# Mutations in a minibinder against thioredoxin domain-containing protein 9

The starting design is a 90-residue minibinder that lays its second and third helices against a largely helical patch of thioredoxin domain-containing protein 9. Every structure and binding outcome described here is computed, not measured.

Target sequence: MAVNIQAAVARNLLEASKVIEEQIDAEIEKLDKLADEDLEGLRQKRLDAMKKYEKKKREWLEKGHGEYTELTSEPEFFEACKGSEDVVVHFFRESTFRCKIVDKHLAILAQKHLETRFCKISVDRAPFLCDRMKIRVLPTIVLFKDFKSKDFIIGFDDLGGVDDFSTEMLEWRIARAHVIRYSGDLSVPPTEGTKERRPMLNVERKTIRGRAGDDSDDDE

Starting design: MSKEEIREKLFEFLEEKVLKSELGVYFEIFMNVFGYDDDLEAVIDNLDEMEEMAEDALWFYQNMGDQEDEEVREAIEELKELLEEIRKQQ

Modelled complex:
Amino acid sequence: MAVNIQAAVARNLLEASKVIEEQIDAEIEKLDKLADEDLEGLRQKRLDAMKKYEKKKREWLEKGHGEYTELTSEPEFFEACKGSEDVVVHFFRESTFRCKIVDKHLAILAQKHLETRFCKISVDRAPFLCDRMKIRVLPTIVLFKDFKSKDFIIGFDDLGGVDDFSTEMLEWRIARAHVIRYSGDLSVPPTEGTKERRPMLNVERKTIRGRAGDDSDDDE
Amino acid sequence: MSKEEIREKLFEFLEEKVLKSELGVYFEIFMNVFGYDDDLEAVIDNLDEMEEMAEDALWFYQNMGDQEDEEVREAIEELKELLEEIRKQQ
Repeated sequence: MAVNIQAAVARNLLEASKVIEEQIDAEIEKLDKLADEDLEGLRQKRLDAMKKYEKKKREWLEKGHGEYTELTSEPEFFEACKGSEDVVVHFFRESTFRCKIVDKHLAILAQKHLETRFCKISVDRAPFLCDRMKIRVLPTIVLFKDFKSKDFIIGFDDLGGVDDFSTEMLEWRIARAHVIRYSGDLSVPPTEGTKERRPMLNVERKTIRGRAGDDSDDDE
Repeated sequence: MSKEEIREKLFEFLEEKVLKSELGVYFEIFMNVFGYDDDLEAVIDNLDEMEEMAEDALWFYQNMGDQEDEEVREAIEELKELLEEIRKQQ
């Protein structure tokens, strides 16, 4: 009885293979449909996010964000804080060269960070604010979020202690108060653009609790 | 007028007139800048602090309030009277 067992086994393997191929084809079709649905869902979410951002962008531009402006009076400072969730205010004097360095950087950041109002006020027109916030060193940048002062950047000590700090260094320092959107690492200051690293004494940055408690006389 | 009576009148004025007025949001901004967070009574407990707060409220009414508004003018006069009483106790 010479039954061709190899031919029967081969036929059975072919039938099992066919069934397996049909099951695999069905699974592939299910995965293709799921992938297409995922792509369409991702596309729709991205379109919705773009629409939401464009709406926010229009709102910020209508408020006057995008430009670095001068406040001409102390009432205007309070109007700026009322009108915007995040505000960066540079207290300056025209005769102070370091304030002009800050102006250059803030003008750039104002165009980059539409979510935040960037402005300046002359200390000669802000006696009440300077007295109550203890503004004694120029430049001083005060960072506001939701009607609250979050931090003070006093002089250049937190910016590497040099005049030629980068815009990215100032951006990082402002971002630590959470008043701008920032994609980098808040725990590590950028070293790029810093012309020179100096050995720093361990000078602690003053944390703002609604006042400038810094008694520094560095008034350059 | 006693210190406690002055303090009580000042905080009643701030709560009822300043914080509930058109100037209230600006005064909240000021309070946050100067560390008078959510509880003025917990922060201000001496005549020097009361005088400073009353002077600040007066500044807001004088510099941000509509001077043709009778309520603004009345608030300014009440604050001047409170300041006079505070200064008498000092």

On binder helix 2, Val25, Tyr26 and Ile29 gather around target Lys82, while Asn32, Val33 and Phe34 cover a surface that includes target Met133, Phe144 and Phe147. Binder Phe30 meets target Phe78 and Phe128, as does Trp59 from helix 3. That helix also sets Met64 against target Pro75 and Phe78, and pairs Glu52 and Asp56 with target Arg132. Each step mutates the best design so far, and only predicted improvements are carried forward.

Step 1. The binder takes tyrosine in place of Glu52, a helix 3 residue that forms a salt bridge with target Arg132. When this mutation is applied, binding should persist about unchanged. Tyr52 still lies against the arginine, and contact from the ring may make up for the lost charge pair.

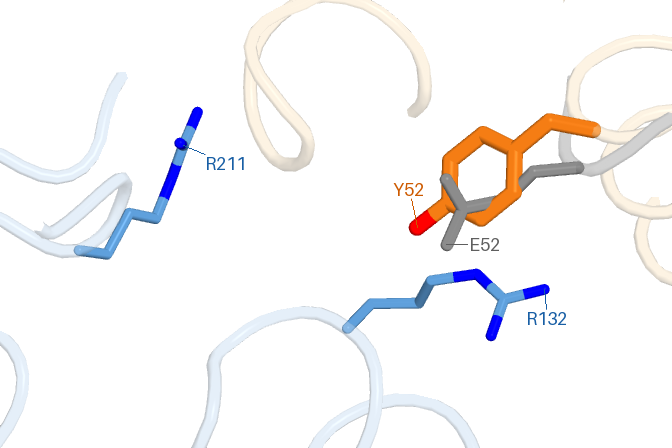
Tyrosine (orange) in place of binder Glu52 (gray), with target Arg132 and Arg211 in blue. Each close-up shows one of several predicted models, with close polar atoms joined by dashes; the text goes by what most predictions agree on, which may be fewer bonds.

Step 2. Aspartate goes in place of Phe34, which rests on target Arg132 and Met133 from helix 2. Compared with the best design so far, the variant is predicted to preserve affinity. Asp34 only grazes Arg132, which suggests that the ring's packing is dispensable in this design.

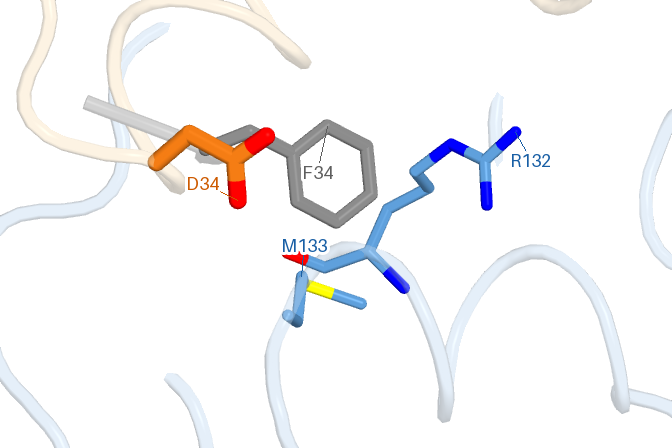
Aspartate in place of Phe34, with target Arg132 and Met133, and the old binder laid onto the new pose.

Step 3. Alanine goes in place of Trp59, whose ring reaches from helix 3 to target Glu74, Phe78 and Phe128. With this mutation, predicted binding goes down sharply. The variant cannot be placed reliably on the target, probably because a methyl group cannot cover the aromatic surface that tryptophan spans.

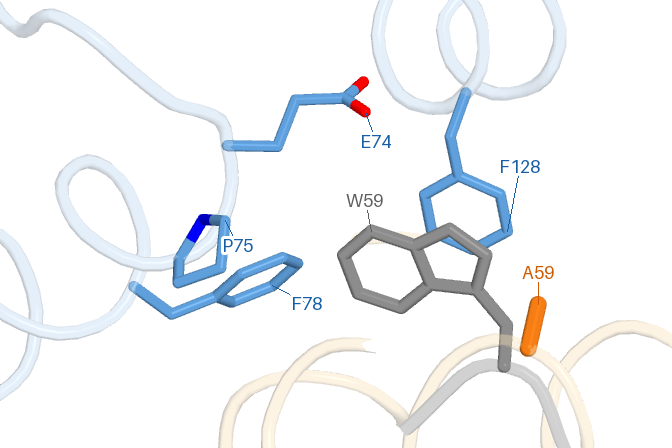
Alanine in place of Trp59, laid onto the earlier design's pose, with target Glu74, Pro75, Phe78 and Phe128.

Step 4. The binder takes asparagine in place of Asp66, a loop residue with no consistent target contact. Once this change is made, binding should remain much the same. Asn66 is also free of the target, so the charge here seems to matter little.

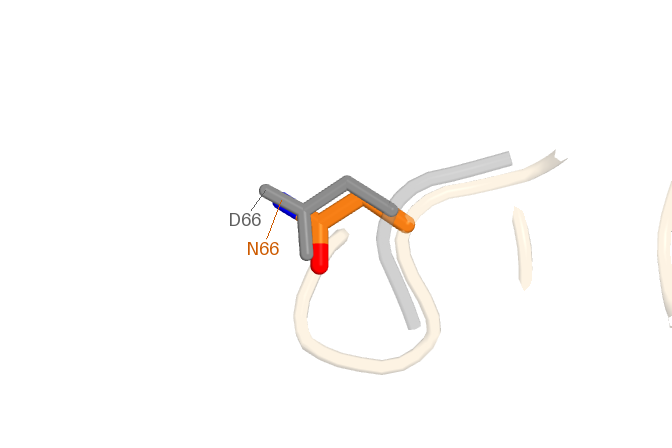
Asparagine in place of Asp66, with no target residue near enough to draw.

Step 5. Leucine goes in place of Phe60, which sits on helix 3 without steadily touching the target. Relative to the best design so far, this is predicted to enhance affinity greatly, and it is carried forward. Leu60 makes no lasting contact either, so direct contacts do not explain the gain. The smaller side chain may let neighbors such as binder Trp59 settle more favorably.

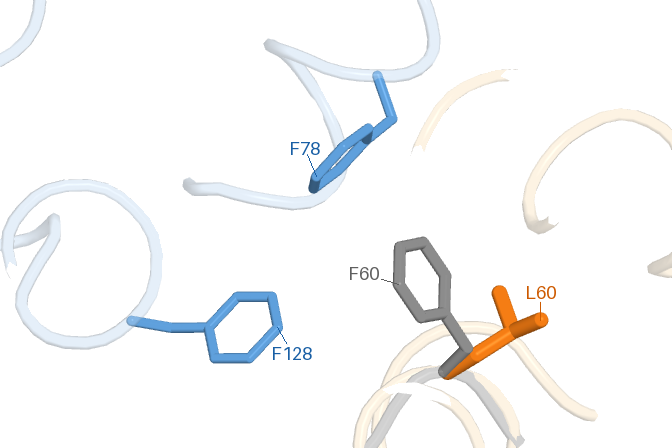
Leucine in place of Phe60, with target Phe78 and Phe128.

Step 6. Arginine goes in place of Tyr26, a helix 2 residue that lies across target Phe78, Glu79 and Lys82 and hydrogen-bonds to the last two. In this variant, modelled binding falls steeply. Arg26 forms a salt bridge with Glu79 but brings positive charge close to Lys82, and binder Ile29 loses touch with target Cys81. Repulsion and lost packing probably outweigh the new charge pair.

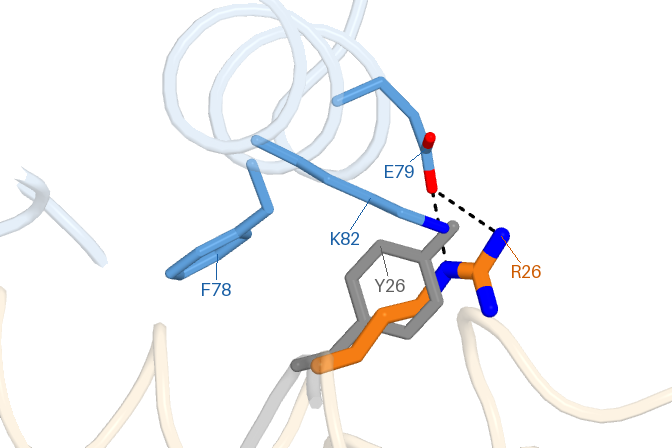
Arginine in place of Tyr26, with target Phe78, Glu79 and Lys82.

Step 7. Helix 2 receives tryptophan in place of Val25, which at this stage touches target Lys82. When this mutation is applied, binding is expected to weaken. Trp25 reaches both Lys82 and Phe147 on the target, so the contacts alone do not account for the loss. Its bulk may be awkward to accommodate.

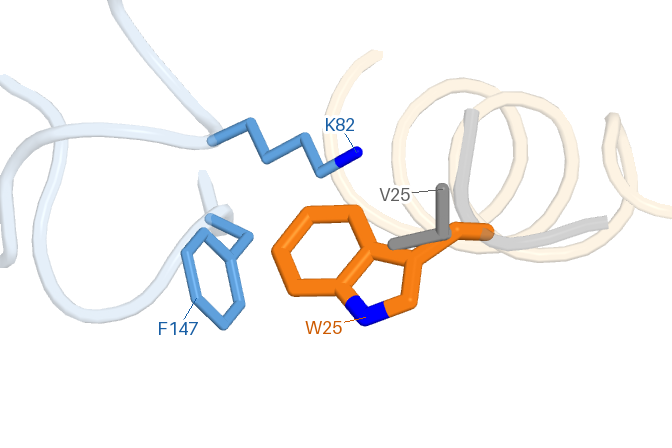
Tryptophan in place of Val25, with target Lys82 and Phe147.

Step 8. Glycine goes in place of Asn32, which leans from helix 2 onto target Phe147 and Lys148. Against the best design so far, the mutation is predicted to enhance affinity, and it is kept alongside Leu60. Gly32 makes a hydrogen bond from backbone to backbone with Ser149, in a target strand. Removing the side chain plausibly lets the two main chains approach.

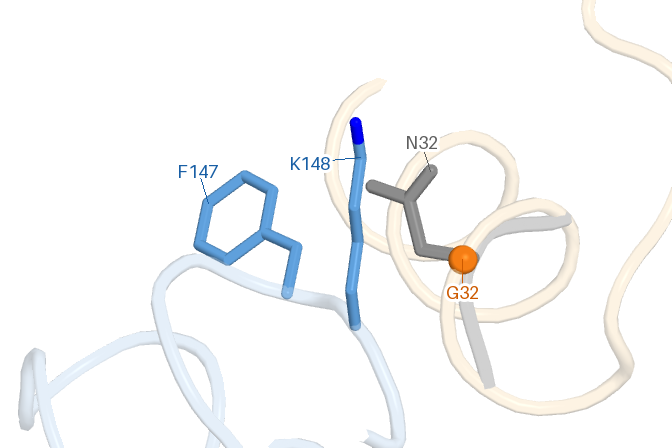
Glycine in place of Asn32, with target Phe147 and Lys148, and the old binder laid onto the new pose.

Step 9. The binder takes methionine in place of Glu41, a loop residue that has no stable partner on the target. With this change, computed binding stays about level. Met41 finds no partner either, so its hydrophobic surface presumably adds nothing to the interface.

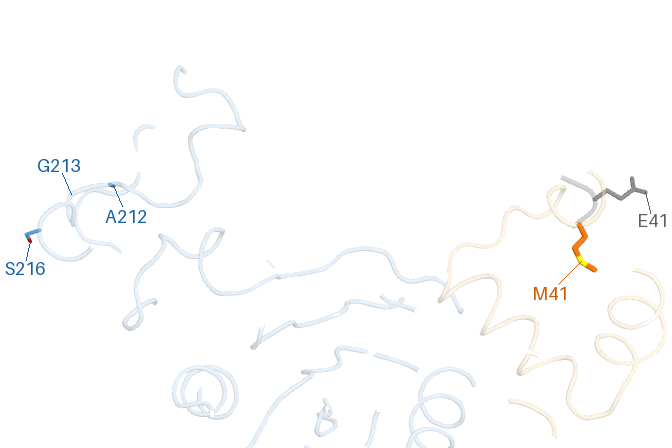
Methionine in place of Glu41, with target Ala212, Gly213 and Ser216.

Step 10. Serine goes in place of Phe30, the helix 2 ring that meets target Phe78 and Phe128. When this mutation is applied, binding is expected to strengthen, and Ser30 joins Leu60 and Gly32 in the best design so far. Ser30 touches only Phe78, which binder Leu60 now also reaches. The smaller residue may leave room for that target ring to sit between the binder helices.

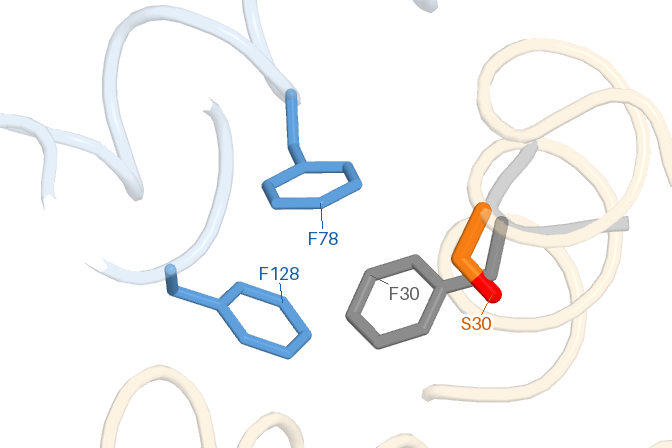
Serine in place of Phe30, with target Phe78 and Phe128.

Step 11. Alanine goes in place of Val33 on helix 2, which contacts target Phe77 and Phe144 and makes backbone hydrogen bonds to target Phe147 and Ser149. Compared with the best design so far, the variant is predicted to retain similar affinity. Ala33 keeps all these interactions, suggesting that backbone placement matters more here than valine's branches.

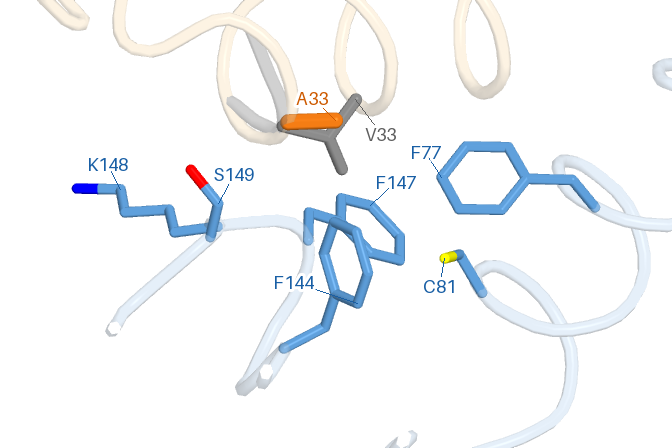
Alanine in place of Val33, with target residues including Phe77, Phe144, Phe147 and Ser149.

Step 12. Helix 2 receives glutamate in place of Val25, which now touches target Lys82 and Phe147. With this mutation, predicted binding holds roughly steady. Glu25 adds a salt bridge to Lys82 but gives up Phe147, while binder Ile29 and Leu60 lose target Cys81 and Phe78, respectively. The charge pair and the lost packing may cancel.

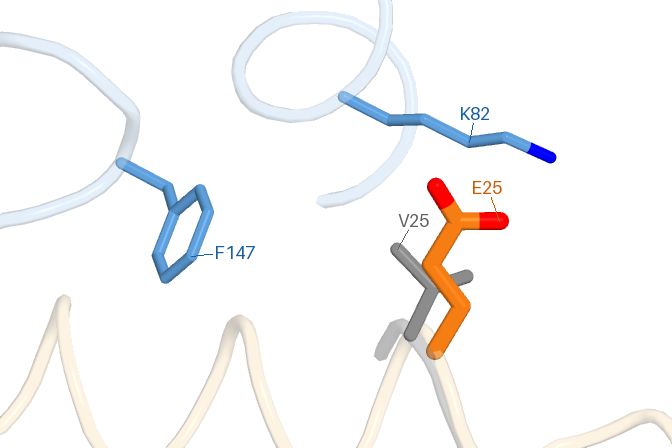
Glutamate in place of Val25, with target Lys82 and Phe147.

Step 13. Tyrosine goes in place of Trp59, which now spans target Glu74, Pro75, Phe78 and Phe128 from helix 3. When this change is made, binding is expected to weaken greatly. No dependable bound arrangement emerges, as with alanine. An aromatic ring alone appears insufficient, and the site probably needs the breadth of tryptophan's fused rings.

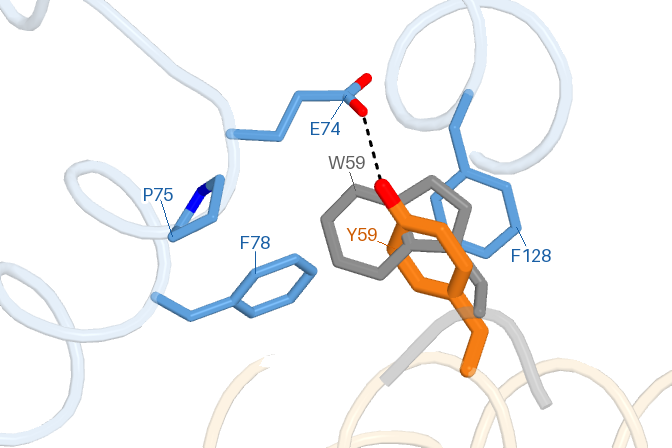
Tyrosine in place of Trp59, with target Glu74, Pro75, Phe78 and Phe128.

Step 14. Helix 3 receives tryptophan in place of Leu60, which rests against target Phe78. Relative to the best design so far, this is predicted to reduce affinity severely. Trp60 still touches Phe78, and binder Val33 gains target Phe78 and Cys81. However, binder Val25 loses target Lys82 and Phe147, and binder Tyr26 loses Phe78. A large ring here probably shifts helix 2, consistent with leucine also outranking phenylalanine.

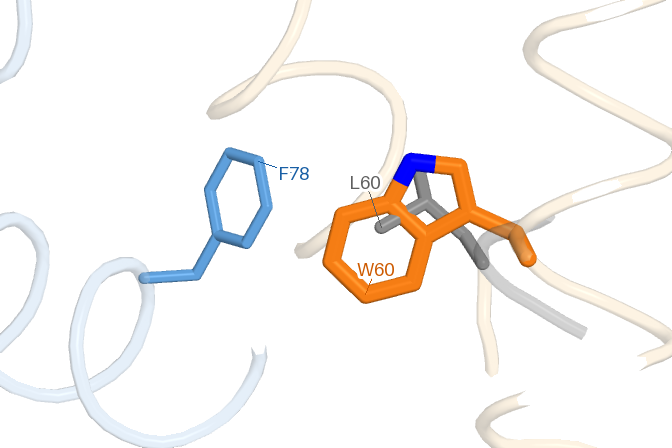
Tryptophan in place of Leu60, with target Phe78.

Step 15. Leucine goes in place of Met64, a helix 3 residue lying on target Pro75 and Phe78. In this variant, modelled binding stays about where it is. Leu64 keeps both contacts, so either medium-sized hydrophobic side chain seems to serve.

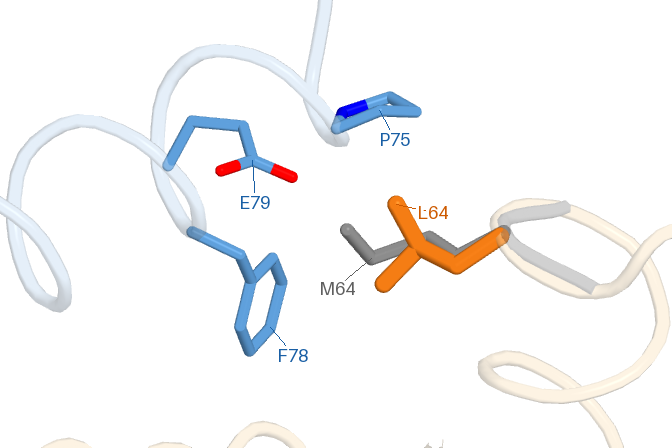
Leucine in place of Met64, with target Pro75, Phe78 and Glu79.

Step 16. Phenylalanine goes in place of Asn63, which just brushes target Pro75 from helix 3. When this mutation is applied, binding is expected to weaken sharply. The variant has no well-defined position on the target, so contacts offer no explanation. One possibility is that the ring crowds the target helix around Pro75.

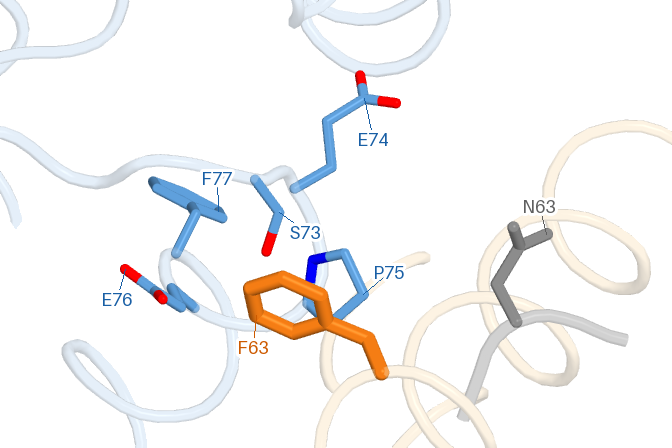
Phenylalanine in place of Asn63, laid onto the earlier design's pose, with target Ser73 through Phe77.

The best design overall comes from step 10 and carries serine in place of Phe30, glycine in place of Asn32 and leucine in place of Phe60. It is predicted to bind far better than the start, and its interface is modelled with confidence.

Final design: MSKEEIREKLFEFLEEKVLKSELGVYFEISMGVFGYDDDLEAVIDNLDEMEEMAEDALWLYQNMGDQEDEEVREAIEELKELLEEIRKQQ

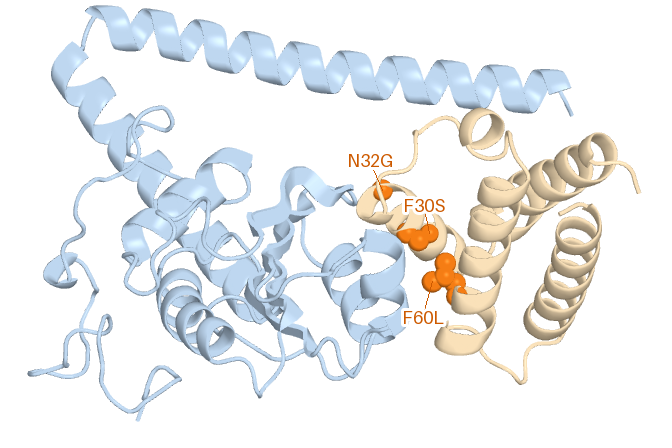
The final complex, with the target pale blue, the binder pale orange and side chains that differ from the start as orange spheres.

The predictions favor a binder anchored on target Phe78 by two aromatic residues: tryptophan at 59, which also covers target Pro75 and Phe128, and tyrosine at 26, which hydrogen-bonds to target Glu79 and Lys82. Around these, they favor compact residues: serine at 30, leucine at 60, and glycine at 32, where the backbone meets a target strand. Binder Ile29 adds packing, and binder Glu55 and Asp56 pair with target Arg132, though none of these is varied.

The predictions tolerate valine or glutamate at binder position 25, valine or alanine at 33, and methionine or leucine at 64, and are indifferent to the mutations tried at 34, 41, 52 and 66. They disfavor shrinking Trp59, putting arginine at 26 beside target Lys82, and placing bulky rings at 25, 60 or 63.